Substitutions in a Nanobody Against a Dickeya DUF4406 Protein

The target was a DUF4406 domain-containing protein from Dickeya, possibly a single domain of it: MKEDNRSLSGIDGKVVYLAGPITGVSNYREQFRAVEMELLAIARVIINPAVLPGGLTHDAYMRICIPMLLEAEAVLFLPGWRDSRGAQIEFEHASGKGLHLFEILDLTFPMEVFKLWQPG

The starting binder was a nanobody (VHH): QVQLQESGGGLVQSGGSLRLSCAASRNISDFLTVGWYRQAPGNQRELVASISSKGREAYVDSVKGRFTISRDIAENTVYLQMNSLNPEDTAVYYCKGLLVRGGSAISYWGKGTQVTVSS

Co-folded model of the target and the binder:
Amino acid sequence: MKEDNRSLSGIDGKVVYLAGPITGVSNYREQFRAVEMELLAIARVIINPAVLPGGLTHDAYMRICIPMLLEAEAVLFLPGWRDSRGAQIEFEHASGKGLHLFEILDLTFPMEVFKLWQPG
Amino acid sequence: QVQLQESGGGLVQSGGSLRLSCAASRNISDFLTVGWYRQAPGNQRELVASISSKGREAYVDSVKGRFTISRDIAENTVYLQMNSLNPEDTAVYYCKGLLVRGGSAISYWGKGTQVTVSS
């Protein structure tokens, strides 16, 4: 029971949305992409919002990203998400819809995925 | 102890083929994924192809239709068949196994094998 919720196998075959900090992270596209690559043979669909062009307002990004998030079955939060305004909003919407929530504790390149659990 | 060893690299002319092998010291079905990555000088290591414990294959767009990942569970080996090679495929190719242990996922890397595609 508990191990299914704590492992990458818990997202197998699911539609997974990636959430994490973008503002102030110069290599956020590379970080999101690295996570996406780790999931490529595991998830059924990966929704990676970091592919969106830069330069839109925060509100515009939320109007685009929340509908994408709501198509997911699971959300995977990248390190630092608790301090990201956008990711906090995504957490609230995902929680409200009852999506499966996971987080990565540490992200280095090449990526190491150390632990998944329900955000507390 | 988990060990992965790549072989099959070499020098090949453009348009040619190579088959890489990744031999594992344990049952390859124990890995959540086994993947091939490549790194050209001065670049970041990037995914090429991966195969899950359930046999689901995934490829990056630049190699779709040219490269095929496969496995032989009895031999604990994962293969990368590379066809229609071009000079942009020149890189060191690494095998990576992603293993779940004690609620954590840990990557194990091989030492790499050089692939050089001449024009």

Residues are numbered sequentially along each chain, without an antibody scheme. Every structure and outcome here was computed, and nothing was measured.

The site centred on a target helix bearing Met37, Glu38, Leu40, Ala41 and Ile42. Binder Leu32 and Thr33, in CDR1, lay against target Ile42. In CDR2, Ser52 and Ala58 met target Ala41, while Lys54 and Arg56 formed salt bridges with target Asp12. Framework Leu47 covered target Met37 and Leu40, and framework Tyr37 and CDR3 Lys96 made polar contacts with target Glu38. The rest of CDR3 reached target Ser7, Leu8 and Phe114. Each design was made from, and compared with, the best design so far.

1. Owing to Ser104Thr/Ala105Gly, the predicted complex weakened greatly. In CDR3, Ser104 had rested against target Phe114 and Ala105 against target Leu8, but the variant had no reliable docked position. Threonine adds a branch beside the backbone, while glycine removes a methyl group and loosens the chain. Either could have unsettled the loop.

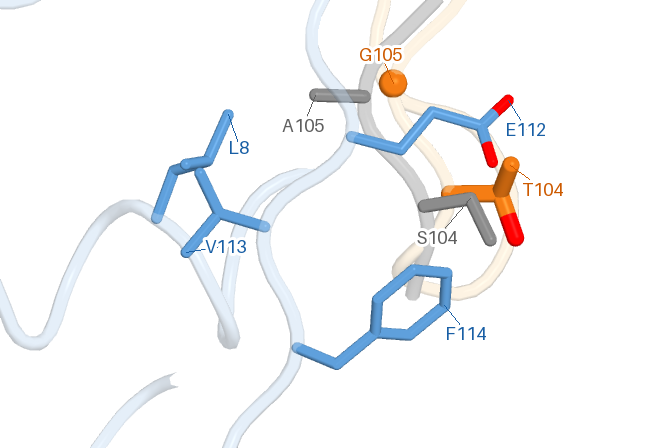
Ser104Thr/Ala105Gly near target Leu8 and Phe114, with old side chains in gray, new ones in orange and target residues in blue. Throughout, dashed lines are the polar contacts of just the one model drawn; the text goes by what most predictions agree on, which may be fewer bonds.

2. With Ser52Asn swapped in, the nanobody was predicted to be a much weaker binder. Ser52 of CDR2 had sat against Ala41 on the target helix, and no dependable binding mode remained. The larger amide probably found too little room there.

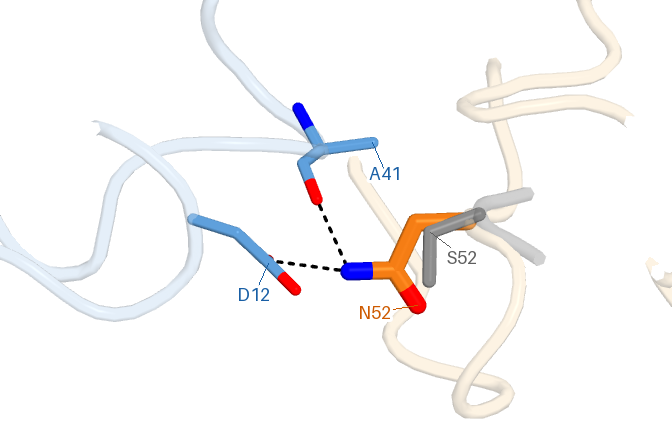
Ser52Asn beside target Asp12 and Ala41.

3. The binder was changed by Ser104Asn, and predicted binding was enhanced. This CDR3 residue moved from target Phe114 to the neighbouring Lys115, while binder Leu32 lost its contact with target Ile42. Asparagine reaches farther than serine and may have seated the loop better along that target strand. This became the best design so far.

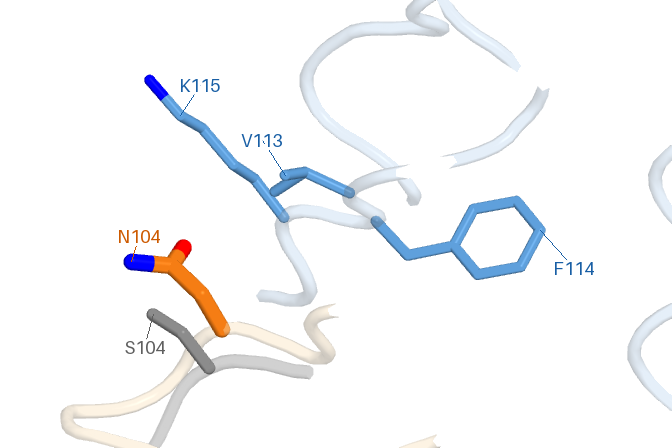
Ser104Asn beside target Val113, Phe114 and Lys115.

4. Arg56Tyr/Ala58Lys greatly weakened the modelled complex. In CDR2, Arg56 had paired with target Asp12 and hydrogen-bonded to the backbone of target Ala41 and Ile42, while Ala58 nestled against target Leu40 and Ala41. The variant could not be placed with confidence. Tyrosine cannot form the salt bridge, and lysine brings length and charge to a small nonpolar contact, so both were plausible causes.

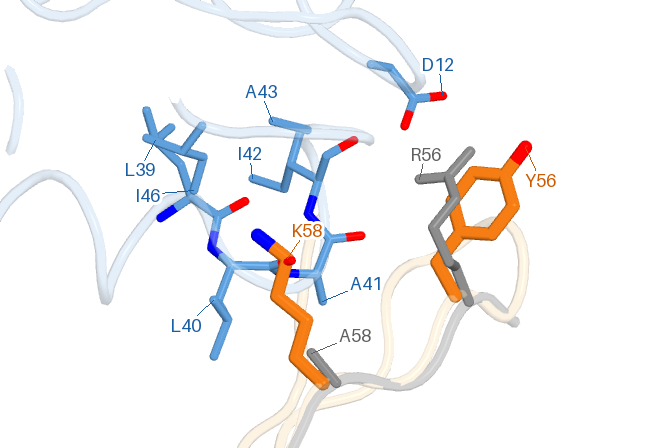
Arg56Tyr/Ala58Lys laid onto the earlier design's pose, near target Asp12, Leu40, Ala41 and Ile42.

5. Swapping in Leu98Arg/Val100Phe gave a far weaker predicted binder. In the best design so far, these CDR3 residues only grazed the target, Leu98 at Glu38 and Val100 at Ser7 and Leu8. Arginine might in principle have paired with the glutamate, but no credible complex emerged. The added bulk may have disturbed the loop.

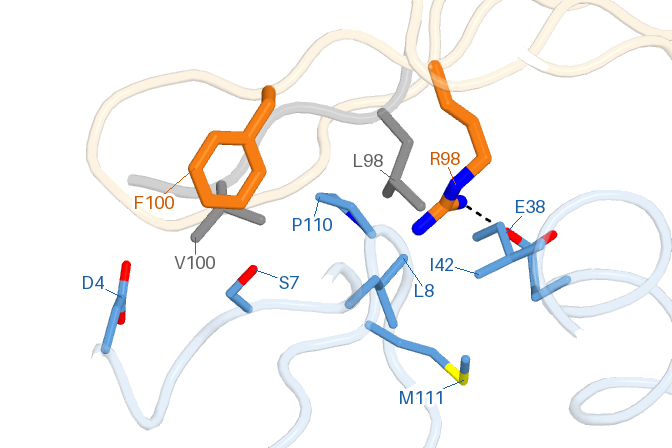
Leu98Arg/Val100Phe near target Ser7, Leu8, Glu38 and Pro110.

6. The substitution Tyr59Ile was followed by severe impairment of predicted binding. Tyr59, in CDR2, had only brushed target Leu40, so its contacts did not explain why the docking became uncertain. The aromatic ring may have supported the nanobody's own structure.

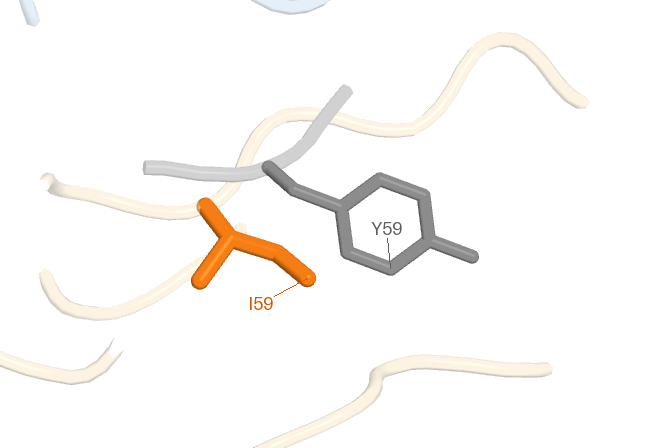
Tyr59Ile, with no target residue close enough to be drawn.

7. Owing to Gly103Leu/Asn104Met, the computed complex weakened sharply. In CDR3, Gly103 had skimmed target Leu116 and Asn104 had leaned on target Lys115; afterwards no arrangement was convincing. Leucine restricts the backbone angles open to glycine, and methionine gives up the amide's hydrogen bonding, but their effects could not be separated.

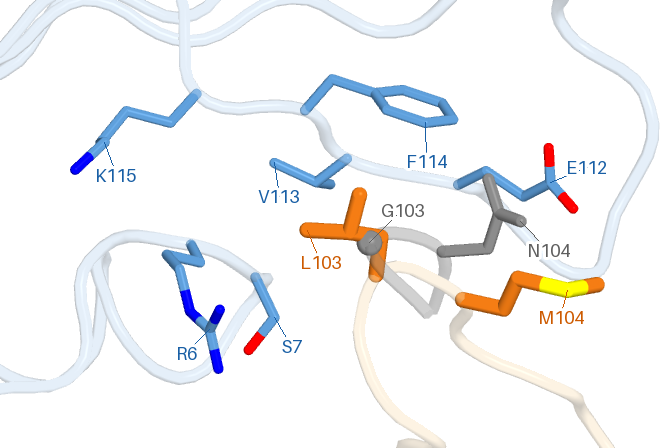
Gly103Leu/Asn104Met near target Val113, Phe114 and Lys115.

8. With Ile51Thr/Arg56Tyr swapped in, the nanobody was expected to bind far more weakly. Ile51 of CDR2 had made only glancing contact with target Ala41, whereas Arg56 had held target Asp12 and the helix backbone. No trustworthy placement was found. This second loss with Tyr56 suggested a need for arginine, although the substitution was never tested alone.

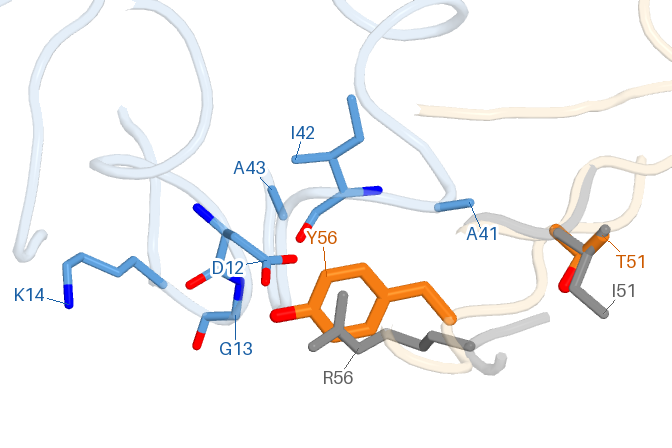
Ile51Thr/Arg56Tyr laid onto the earlier design's pose, near target Asp12, Ala41 and Ile42.

9. The binder received Val34Leu/Ala105Ser, and predicted binding was badly impaired. Val34 of CDR1 had no steady target contact. Ala105 of CDR3 had lain against target Leu8 and Phe114, with a backbone hydrogen bond to the latter. The variant lacked a well-defined pose, perhaps because a hydroxyl suited those nonpolar neighbours poorly or because leucine strained the nanobody's interior.

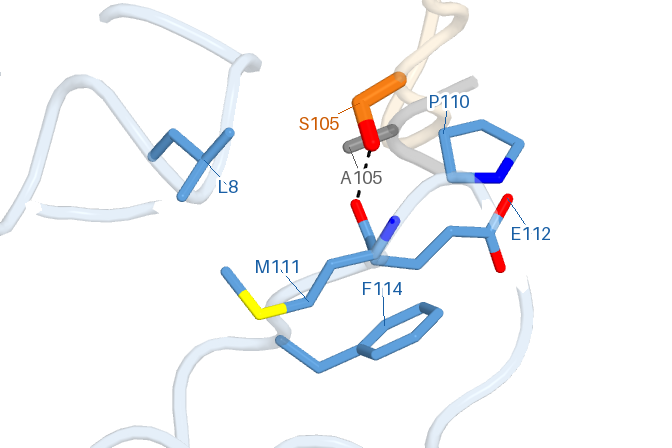
Ala105Ser near target Leu8, Glu112 and Phe114.

10. Leu32Val greatly weakened the predicted complex. Leu32 of CDR1 had made a hydrophobic contact with target Leu8, and the variant did not dock reliably. Valine is also nonpolar, but it is shorter and branches earlier, so it probably could not fill the same space.

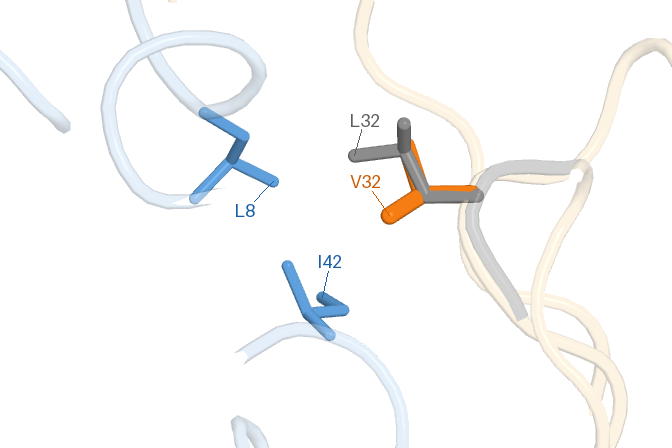
Leu32Val laid onto the earlier design's pose, beside target Leu8 and Ile42.

11. Swapping in Ser52Asn, now alongside Asn104, again gave a much weaker predicted binder. A clear binding mode, with Ser52 against target Ala41, gave way to an uncertain one. The repeat supported the inference that this position had room only for a small side chain.

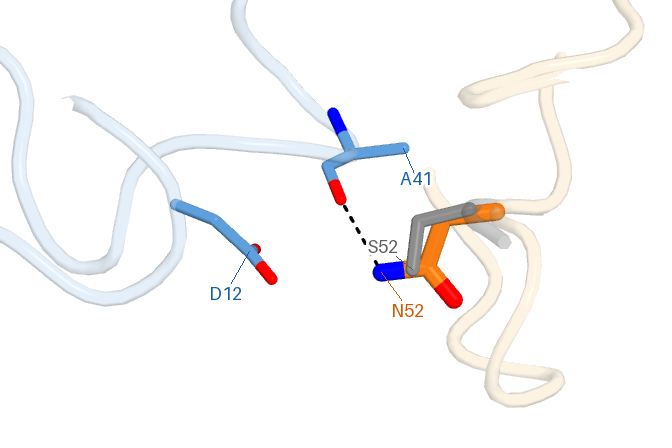
Ser52Asn near target Asp12 and Ala41.

12. The binder was changed by Tyr59Phe/Lys96Gly, and a large enhancement of predicted binding followed. The pose shifted. Phe59 lightly touched target Met37 instead of Leu40, and Gly96 only grazed target Pro110, the lysine's salt bridge with target Glu38 being gone. Binder Leu32 gained contacts with target Ser7 and Ile42, and Tyr37 settled against target Glu38. Binder Leu47 left target Leu40, and Ala105 lost its backbone bond to target Phe114. Removing the lysine may have allowed a closer fit, while phenylalanine preserved the ring at 59, but neither could be credited alone. Both were carried forward in the new best design so far.

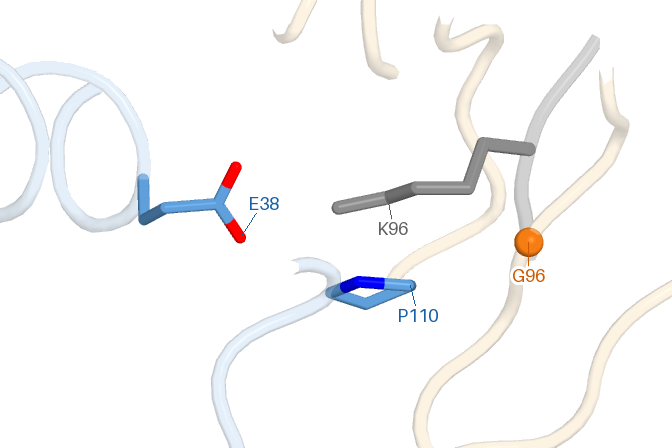
Lys96Gly near target Glu38 and Pro110.

13. Owing to the reversion Asn104Ser, the modelled complex weakened considerably. Like asparagine in the shifted pose, serine rested on target Phe114 and hydrogen-bonded to the backbone of target Lys115. Binder Ala105, however, lost its packing against target Val113. Asparagine may have helped position its neighbour, though this small difference hardly explained so large a decline.

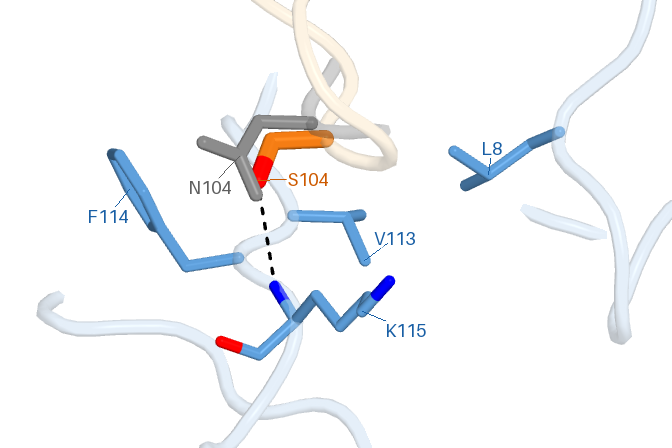
Asn104Ser beside target Val113, Phe114 and Lys115.

14. With Gly97Pro/Gly103Leu swapped in, the nanobody became a far weaker predicted binder. These CDR3 glycines had touched the target only faintly, Gly97 at Pro110 and Gly103 at Leu8, Phe102 and Lys115. No settled complex was obtained. Both replacements restrict the backbone, and proline also removes its amide hydrogen, so the loop may have lost its required shape.

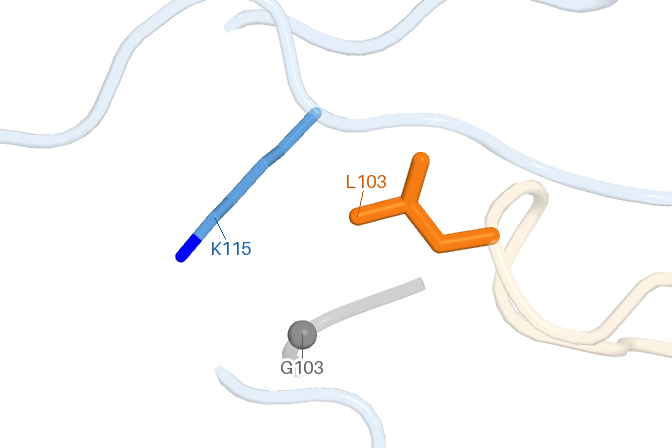
Gly103Leu laid onto the earlier design's pose, near target Lys115.

15. The pair Leu32Phe/Gly96Lys severely impaired computed binding. Leu32 had by now fitted among target Arg6, Ser7, Leu8 and Ile42, with Gly96 just reaching target Pro110. The variant's position on the target was unresolved. Phenylalanine may have overfilled the space, or the restored lysine may have opposed the shifted pose.

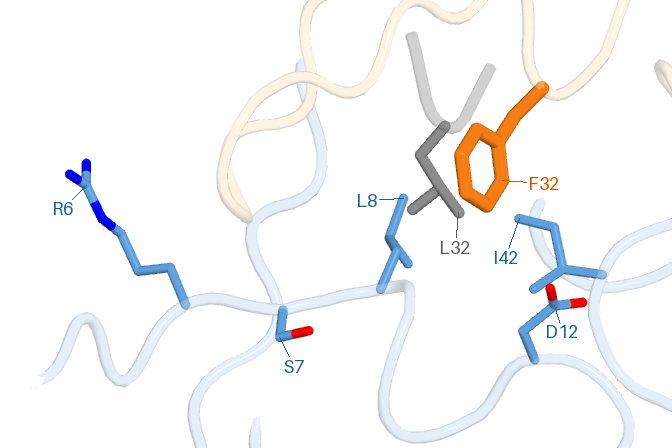
Leu32Phe among target Arg6, Ser7, Leu8 and Ile42.

16. Asn104Trp/Ala105Arg weakened the predicted complex markedly. Asn104 had engaged target Phe114 and Lys115, while Ala105 lay against target Val113 and shared a backbone hydrogen bond with it. No reliable docking survived. Such pairing requires the chains to approach closely, which two large side chains could have prevented.

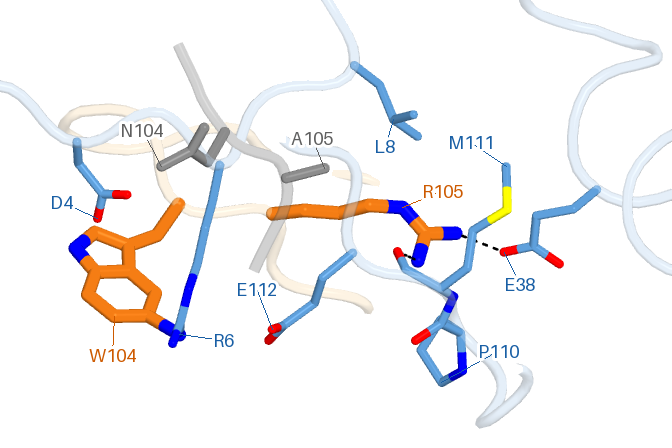
Asn104Trp/Ala105Arg near target Leu8, Pro110, Met111 and Glu112.

17. Swapping in Phe59Trp/Asn104Ser produced a much weaker modelled binder. Trp59 brushed target Met37 as phenylalanine had, and Ser104 kept the contacts with target Phe114 and Lys115. Binder Ala105 again parted from target Val113, and Leu98 from target Pro110. Since Asn104Ser alone had caused a large decline, tryptophan's contribution remained unclear.

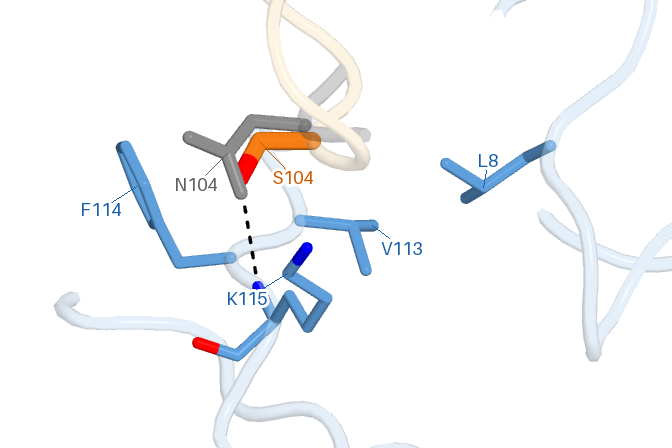
Asn104Ser near target Leu8, Val113, Phe114 and Lys115.

18. The binder was changed by Ser107Leu, and predicted binding was heavily impaired. Ser107 of CDR3 had lain against target Pro110 and Glu112, hydrogen-bonding to the glutamate through both backbone and side chain. The variant found no dependable pose. Leucine lacks the hydroxyl and probably crowded the charged carboxylate.

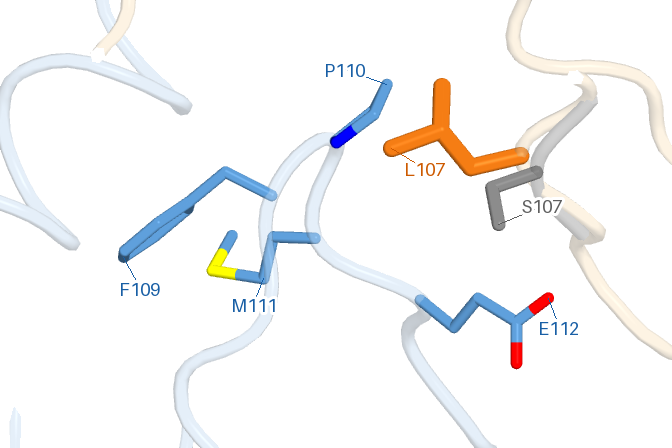
Ser107Leu laid onto the earlier design's pose, near target Pro110 and Glu112.

The best design overall was design 12, carrying Tyr59Phe/Lys96Gly/Ser104Asn. It had a confidently modelled interface and was predicted to bind far better than the starting nanobody.

Its sequence was: QVQLQESGGGLVQSGGSLRLSCAASRNISDFLTVGWYRQAPGNQRELVASISSKGREAFVDSVKGRFTISRDIAENTVYLQMNSLNPEDTAVYYCGGLLVRGGNAISYWGKGTQVTVSS

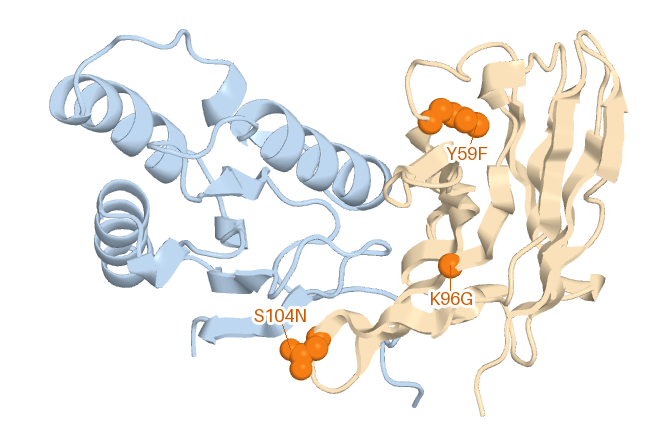
The final complex, with the target in pale blue, the binder in pale orange and side chains that differ from the start as orange spheres.

Around the target helix, the predictions favored a close fit. Binder position 32 suited leucine, reaching target Leu8 and Ile42, and position 52 suited a small serine against target Ala41, with Ala58 alongside. Binder Lys54 and Arg56 supplied positive charge to target Asp12, and Asp61 paired with target Arg33. Framework Tyr37, Leu47 and Trp109 covered a patch formed by target Met37, Glu38, Phe109 and Pro110. Phe59 and Gly96 were favored together, even at the cost of a salt bridge.

Along target Glu112 to Lys115, the predictions favored compact CDR3 residues able to hydrogen-bond: asparagine at 104, alanine at 105 with its backbone paired to target Val113, and serine at 107 facing target Glu112. The single substitutions to avoid were valine at 32, asparagine at 52, isoleucine at 59, serine at 104 and leucine at 107. Paired substitutions argued less directly against replacing Arg56, stiffening the CDR3 glycines or adding bulk to that loop.